# Minibinder variants against a DUF2093 domain-containing protein

A tyrosine on a β-strand stood at the center of the binding site on this target, a DUF2093 domain-containing protein from Alphaproteobacteria. A serine-glycine loop and an adjoining strand formed another part of the site, and a helix completed it.

Target sequence: MMLDTLGRPARLRYLSGSYHVLAPGEFVTCAVTGKRIALPALRYWSHELQEPYADAAAATARYQEMKEKGRL

Starting minibinder, 84 residues: HSHENENEELKSVMQGPADGNGENPTSYAVLVIFSDGDKFETLEFIVDSVDELEKRLNEIAEKRNPKHKKRFKKFVKKVRKEQQ

Modelled complex:
Amino acid sequence: MMLDTLGRPARLRYLSGSYHVLAPGEFVTCAVTGKRIALPALRYWSHELQEPYADAAAATARYQEMKEKGRL
Amino acid sequence: HSHENENEELKSVMQGPADGNGENPTSYAVLVIFSDGDKFETLEFIVDSVDELEKRLNEIAEKRNPKHKKRFKKFVKKVRKEQQ
Repeated sequence: MMLDTLGRPARLRYLSGSYHVLAPGEFVTCAVTGKRIALPALRYWSHELQEPYADAAAATARYQEMKEKGRL
Repeated sequence: HSHENENEELKSVMQGPADGNGENPTSYAVLVIFSDGDKFETLEFIVDSVDELEKRLNEIAEKRNPKHKKRFKKFVKKVRKEQQ
């Protein structure tokens, strides 16, 4: 276990443009890159999959992955 | 003239907070993802209201392919319901 100056992960419920905080924390983890995303910097997520993305590139990569697996 | 992207598919439209306040945003970053075969294109922009979101998405569909209007309209309707 490593001490992290970024604090603890949050748990969120995502809506189309906002979120509800289910459990308080300072970051979430990008579903594609594994990068920690500070909540003030979090901009994009999939409402359907309930997963956050670090940036537009990660979101696009997730779509491509799902297409290749026949999930889209 | 024609600028139709006949094979272009709208793959995702999403928005999130642009102002660092995800529980009560006052402005939104918007991401639109298209694909055309194996190529992907993304558009990003900021809007300050759902009316602006609707206007911008309509402009994008008219410029690229009007077939995208149905899914954009559905997305805007969802956003309006969430803001009530």

Every structure and outcome here reflects how a structure prediction model saw the interface, and none was measured in a laboratory. Each step made one or two substitutions in the running best and was compared with it, beginning with the starting design.

## Around the S16 loop and Y44

Step 1 made V79F in the binder's second helix, where valine had only grazed target S16. Predicted binding was reduced. The phenylalanine lay against target S16 and G17, but binder M14 lost its contact with the central tyrosine, Y44, and hydrogen bonds from binder E82 and G37 to the target disappeared. The larger ring may have shifted how the binder sat.

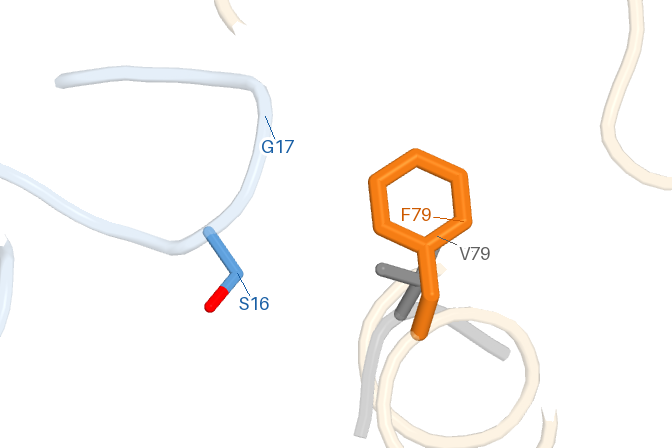
V79F beside target S16 and G17, with the old side chain in gray, the new one in orange and target residues in blue. Each close-up shows one of several predicted models, with close polar atoms joined by dashes; the description keeps to bonds found in a majority of the models.

Step 2 paired M14W, in the binder's first strand, with G20W in the following loop. M14 had rested on target Y44, and G20 had brushed target P40. The pair was predicted to diminish binding. The variant could not be placed reliably on the target, so contacts offered no explanation and neither tryptophan could be singled out.

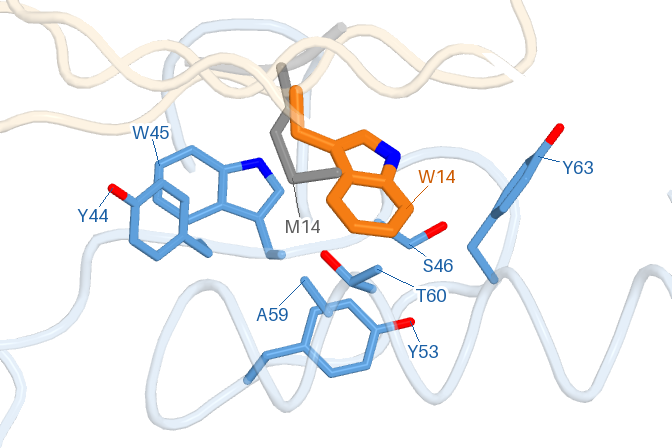
M14W among target Y44, W45, Y53, A59 and Y63.

In step 3, A29Y replaced a second-strand alanine that sat against target Y44. Predicted binding was essentially unchanged, and the substitution was not kept. The new tyrosine touched target R43 and Y44 and hydrogen-bonded to R43, while binder Q15 and Y28 each lost an interaction with target G17. The gains and losses may have cancelled.

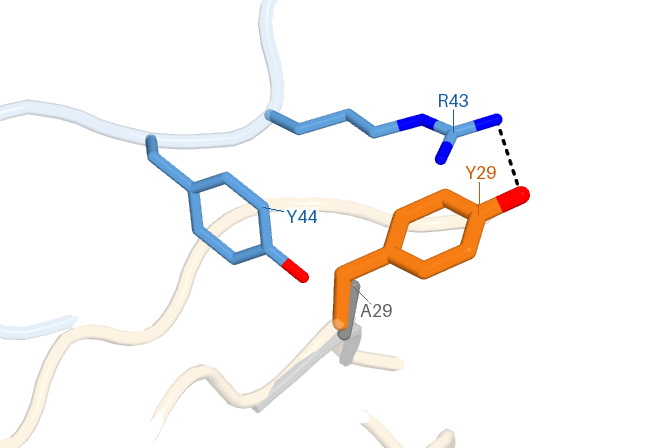
A29Y next to target R43 and Y44.

Step 4 combined G22L and I33N. Binder G22, in a loop, had shared a backbone hydrogen bond with target Y19, and I33, in the second strand, had leaned on A59 and T60 of the target helix. This variant was expected to be a much weaker binder, and its position on the target was uncertain. Losing glycine's flexibility or putting a polar amide at a hydrophobic contact could each have contributed.

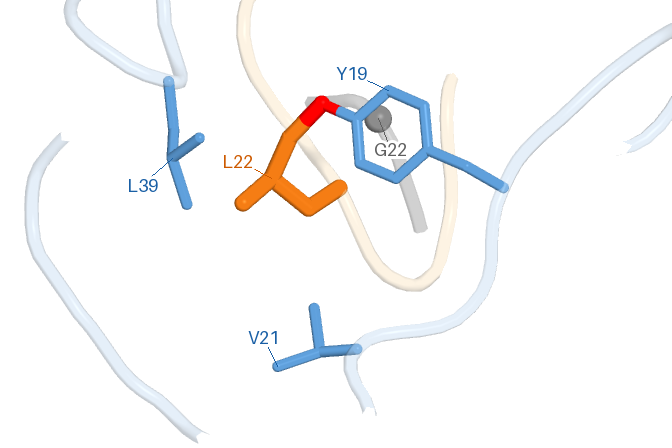
G22L with target Y19, V21 and L39.

Q15I and G20P came together in step 5. Binder Q15, in the first strand, had touched target G17 and hydrogen-bonded to the backbone of S16 and G17, while G20 had scarcely reached target P40. Predicted binding was sharply reduced, with no dependable bound arrangement to inspect. Isoleucine and proline both restrict the backbone, which may have mattered, but their effects were not separated.

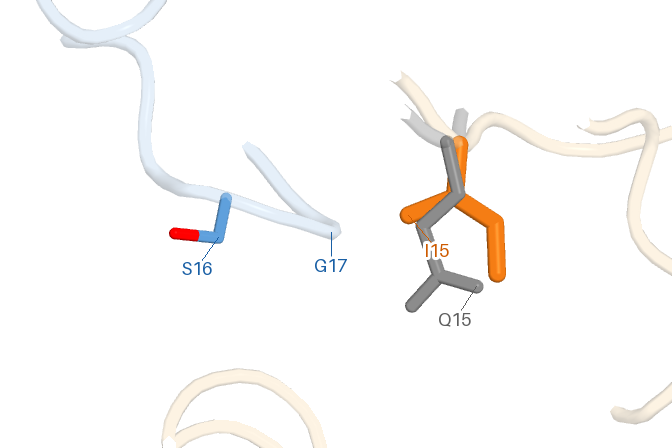
Q15I beside target S16 and G17.

Step 6 introduced G20S and E82T. Binder G20 had lain just within reach of target P40, and E82, in the second helix, had rested on target S16 and hydrogen-bonded to its backbone. The pair was expected to reduce affinity. The serine made fuller contact with P40, while the threonine kept the hydrogen bond but no longer packed against S16. Its shorter reach was one possible cause, and the loss of glycine another.

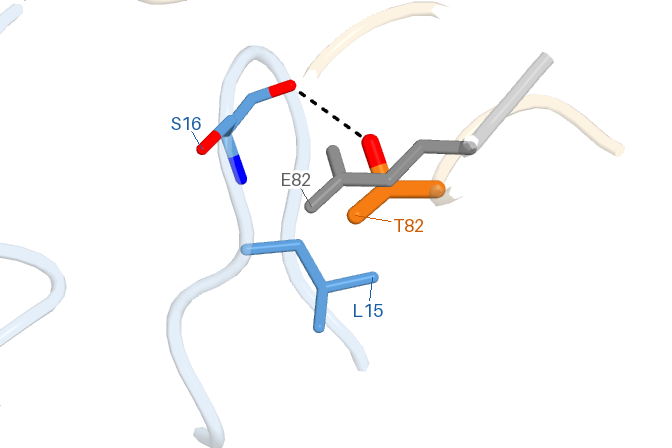
E82T near target L15 and S16.

Step 7, Y28F, removed the hydroxyl from a second-strand tyrosine that lay over target G17. Predicted binding stayed about the same, so the running best kept its tyrosine. Phenylalanine covered G17 too, suggesting that the ring supplied this contact. Glycine has no side chain and leaves its backbone open to a flat aromatic face.

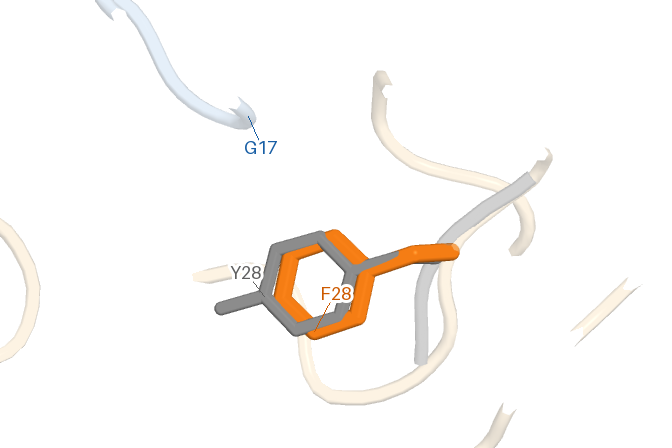
Y28F at target G17.

In step 8, A29R changed the binder alanine against target Y44, and E82F changed the glutamate bonded to the target S16 backbone. Together they were predicted to diminish binding greatly. No trustworthy placement emerged, leaving the cause open. An arginine near target R43 might have been repelled, and a phenylalanine side chain could not have replaced glutamate's hydrogen bond.

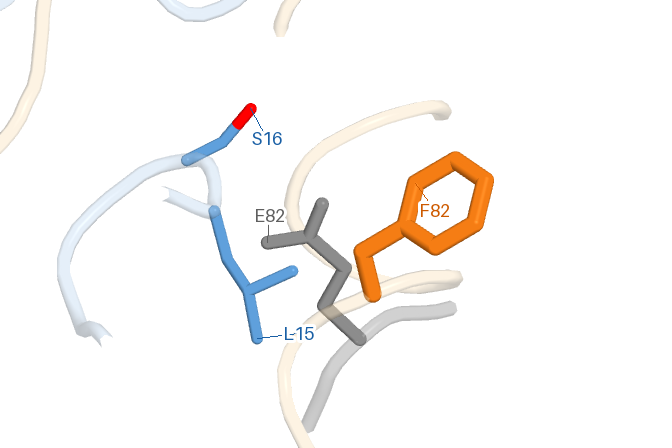
E82F near target L15 and S16, with the variant superimposed on the earlier design's pose.

Step 9 made E82I alone, again replacing the glutamate that met target S16. The result was expected to be a weaker binder. Isoleucine settled against target L15 and S16, but the hydrogen bond to the S16 backbone was gone, as was the contact between binder M14 and target Y44. Taken with the threonine and phenylalanine variants, this suggested that the target loop suited a long, polar side chain here.

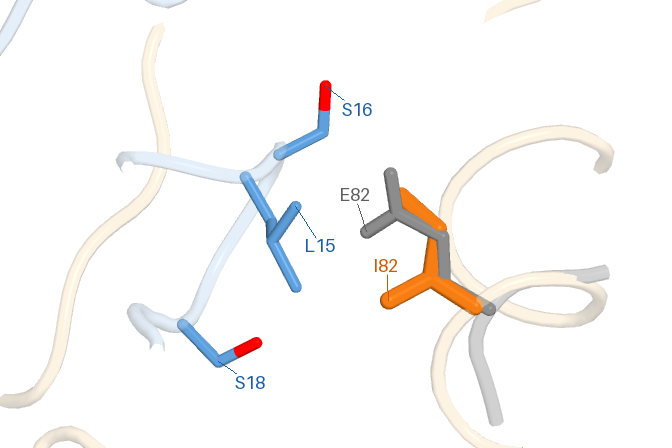
E82I with target L15, S16 and S18.

## The Y19 strand and the target helix

Step 10 placed G22H at the binder glycine whose backbone paired with target Y19. Predicted binding was reduced. Histidine touched Y19, but the backbone hydrogen bond was lost, binder E23 came off Y19, and binder Q15 came off target G17. Glycine probably allowed the loop shape needed for pairing, a reading that also fitted the variant carrying G22L.

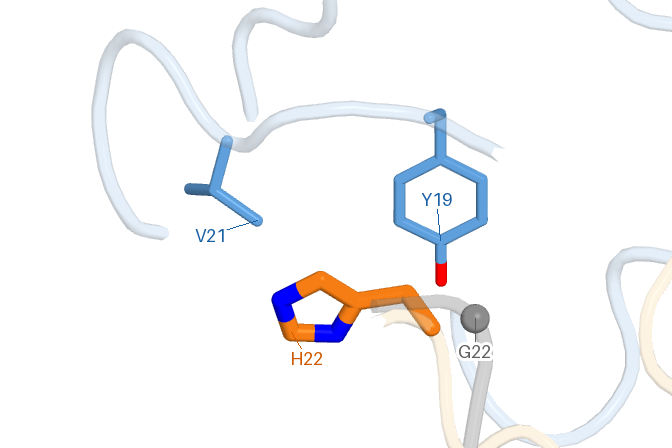
G22H beside target Y19 and V21.

In step 11, L31I altered a second-strand leucine seated against target Y44 and A56. The substitution was expected to reduce affinity. Isoleucine reached the same residues, although binder T42 lost touch with target T60. The contacts explained little, but branching closer to the backbone may have spoiled a close fit.

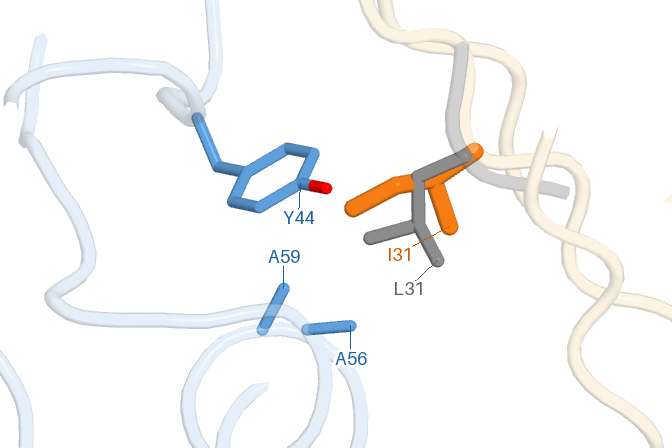
L31I among target Y44, A56 and A59.

Step 12, I33V, trimmed one carbon from the binder side chain that met target A59 and T60. It was predicted to diminish binding. Valine only skimmed T60, so isoleucine's full hydrophobic length seemed necessary to reach the helix. The starting design was still the running best.

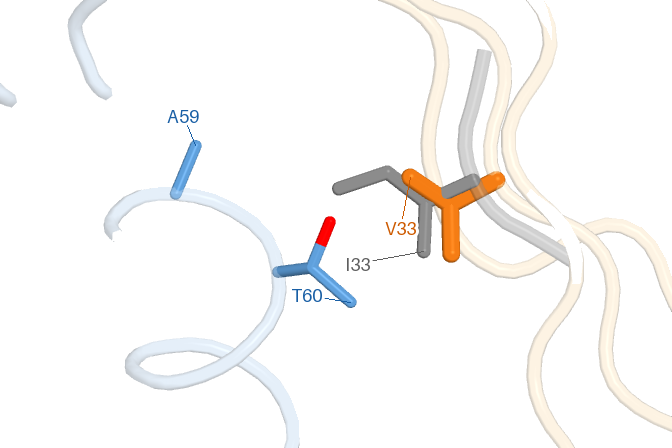
I33V facing target A59 and T60.

## The binder's first strand

Step 13 made Q15A, removing the glutamine that had touched target G17 and hydrogen-bonded to the S16 and G17 backbone. Predicted binding was greatly improved, and the variant became the running best. Alanine made only light contact with target S16, G17, R43 and W45. However, binder M14 now reached target Y53, and binder E82 gained hydrogen bonds to the backbone of target G17 and S18. A small side chain probably let its neighbors settle closer, outweighing the lost bonds. The isoleucine of step 5 would not have offered that room.

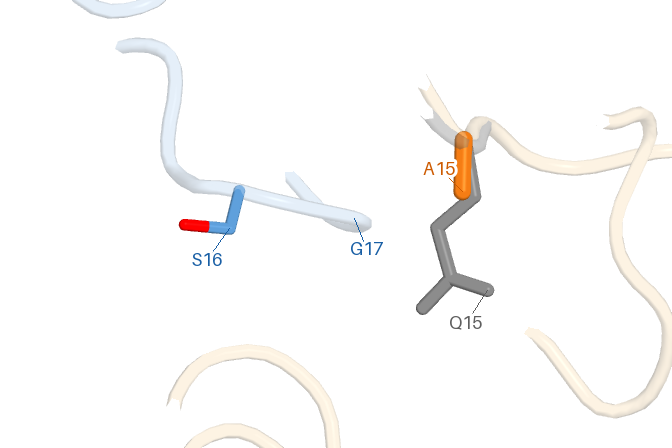
Q15A next to target S16 and G17.

In step 14, G16L added a side chain to the adjacent binder glycine, whose backbone hydrogen-bonded to that of target R43. The variant was expected to be a far weaker binder. Its bound geometry could not be established, but leucine plausibly crowded a spot where the two backbones had to approach closely.

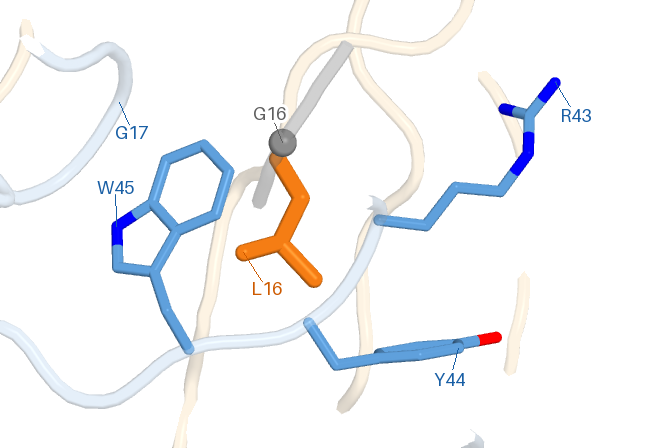
G16L with target G17, R43, Y44 and W45.

Step 15 joined M14F with K78G. In the running best, M14 nestled among target Y44, Y53, A59 and Y63, while K78, in the second helix, hardly touched target S16. Predicted binding was reduced. Phenylalanine kept methionine's partners and added target W45, and the glycine stayed marginally in touch with S16, so the contacts did not account for the decline. A rigid ring may have fitted less well than flexible methionine, or glycine may have loosened the helix.

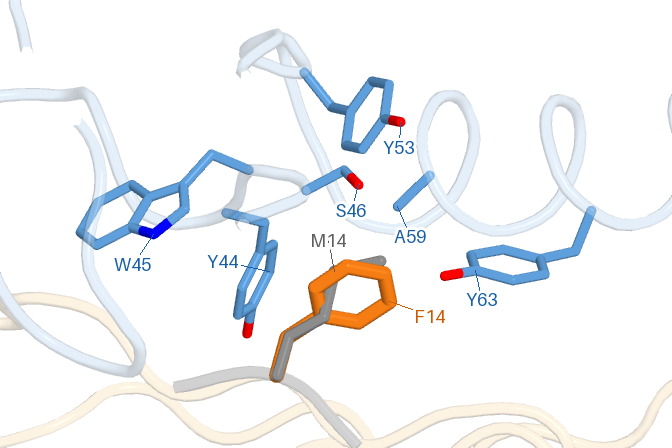
M14F among target Y44, W45, Y53, A59 and Y63.

## The target helix from T60 to K67

Step 16 added E4Y and T42A to the Q15A design. Binder E4, in a loop near the N-terminus, had no persistent target contact, and T42, in the third strand, had rested on target T60. The pair was expected to enhance affinity, and both were carried forward. Y4 likewise found no lasting partner and A42 just grazed T60, but binder I33 gained contact with target A59. The smaller residue may have let the sheet approach the helix, though neither substitution was tested alone.

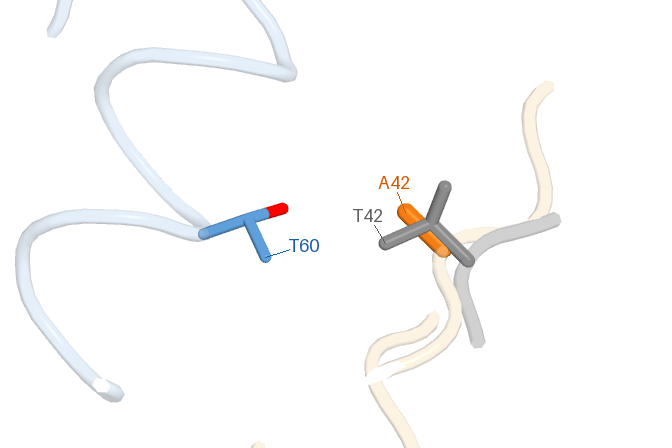
T42A opposite target T60.

Step 17 made K11L in the binder's first strand. The lysine had lightly touched target Y63 and L72, and in the starting design it had lain near the like charge of target K67. The substitution was predicted to boost binding and joined the running best. Leucine packed against Y63, K67 and L72, and binder E9 formed a salt bridge with K67, although binder I33, F40 and E44 each gave up a contact with the helix. A neutral, hydrophobic side chain probably suited this patch, covering its nonpolar surface without repelling K67.

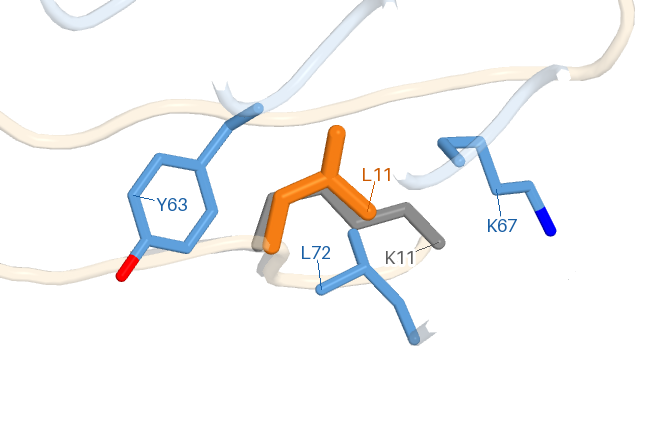
K11L with target Y63, K67 and L72.

In step 18, F40I replaced a third-strand phenylalanine lying against target Q64 and K67. Predicted binding was practically unchanged, and the running best retained F40. Isoleucine held only the Q64 contact, while binder S35 met K67 and binder E44 regained target A56. These adjustments may have compensated for the missing ring.

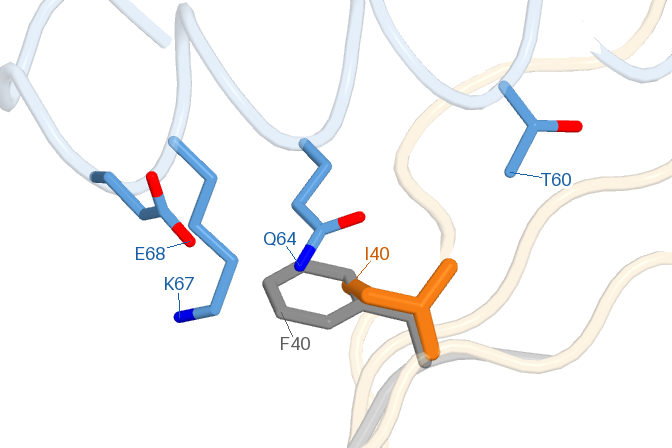
F40I near target T60, Q64, K67 and E68.

## The whole interface

The best design overall came from step 17 and carried E4Y, K11L, Q15A and T42A. It was expected to be a much stronger binder than the starting design, and its interface was predicted with confidence.

Final sequence: HSHYNENEELLSVMAGPADGNGENPTSYAVLVIFSDGDKFEALEFIVDSVDELEKRLNEIAEKRNPKHKKRFKKFVKKVRKEQQ

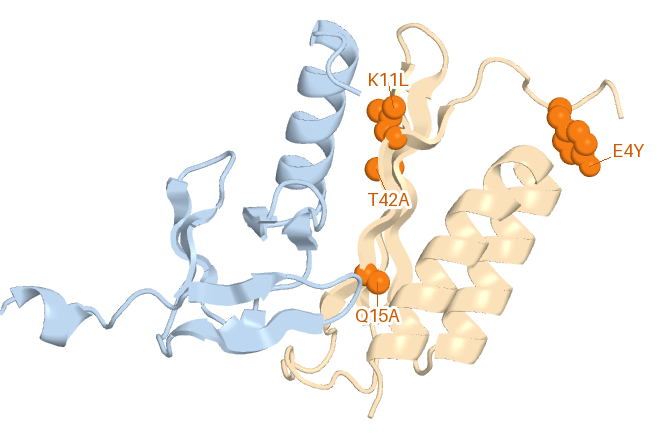
The whole final complex, with the target in pale blue, the binder in pale orange and side chains that differ from the start as orange spheres.

The predictions favored a hydrophobic binder face over target Y44 and the helix. Binder L11 covered target Y63, K67 and L72, with E9 beside it pairing with K67. Flexible M14 sat among the target's tyrosines, L31 spanned target Y44 and A56, and I33 reached target T60 and Y63. Shape mattered here, since even L31I and I33V reduced predicted binding.

Where the backbones met, the predictions favored small binder residues: alanine at 15 and glycine at 16 and 22. They also favored glutamate at 82, hydrogen-bonded to the target backbone from S16 to S18. Binder positions 28, 29 and 40 tolerated phenylalanine, tyrosine and isoleucine respectively, while alanine at 42 was supported only together with tyrosine at 4. On this computed evidence, the things to avoid were bulk at binder positions 15, 16, 22 and 79, a hydrophobic replacement for E82, and a lysine at 11 beside target K67.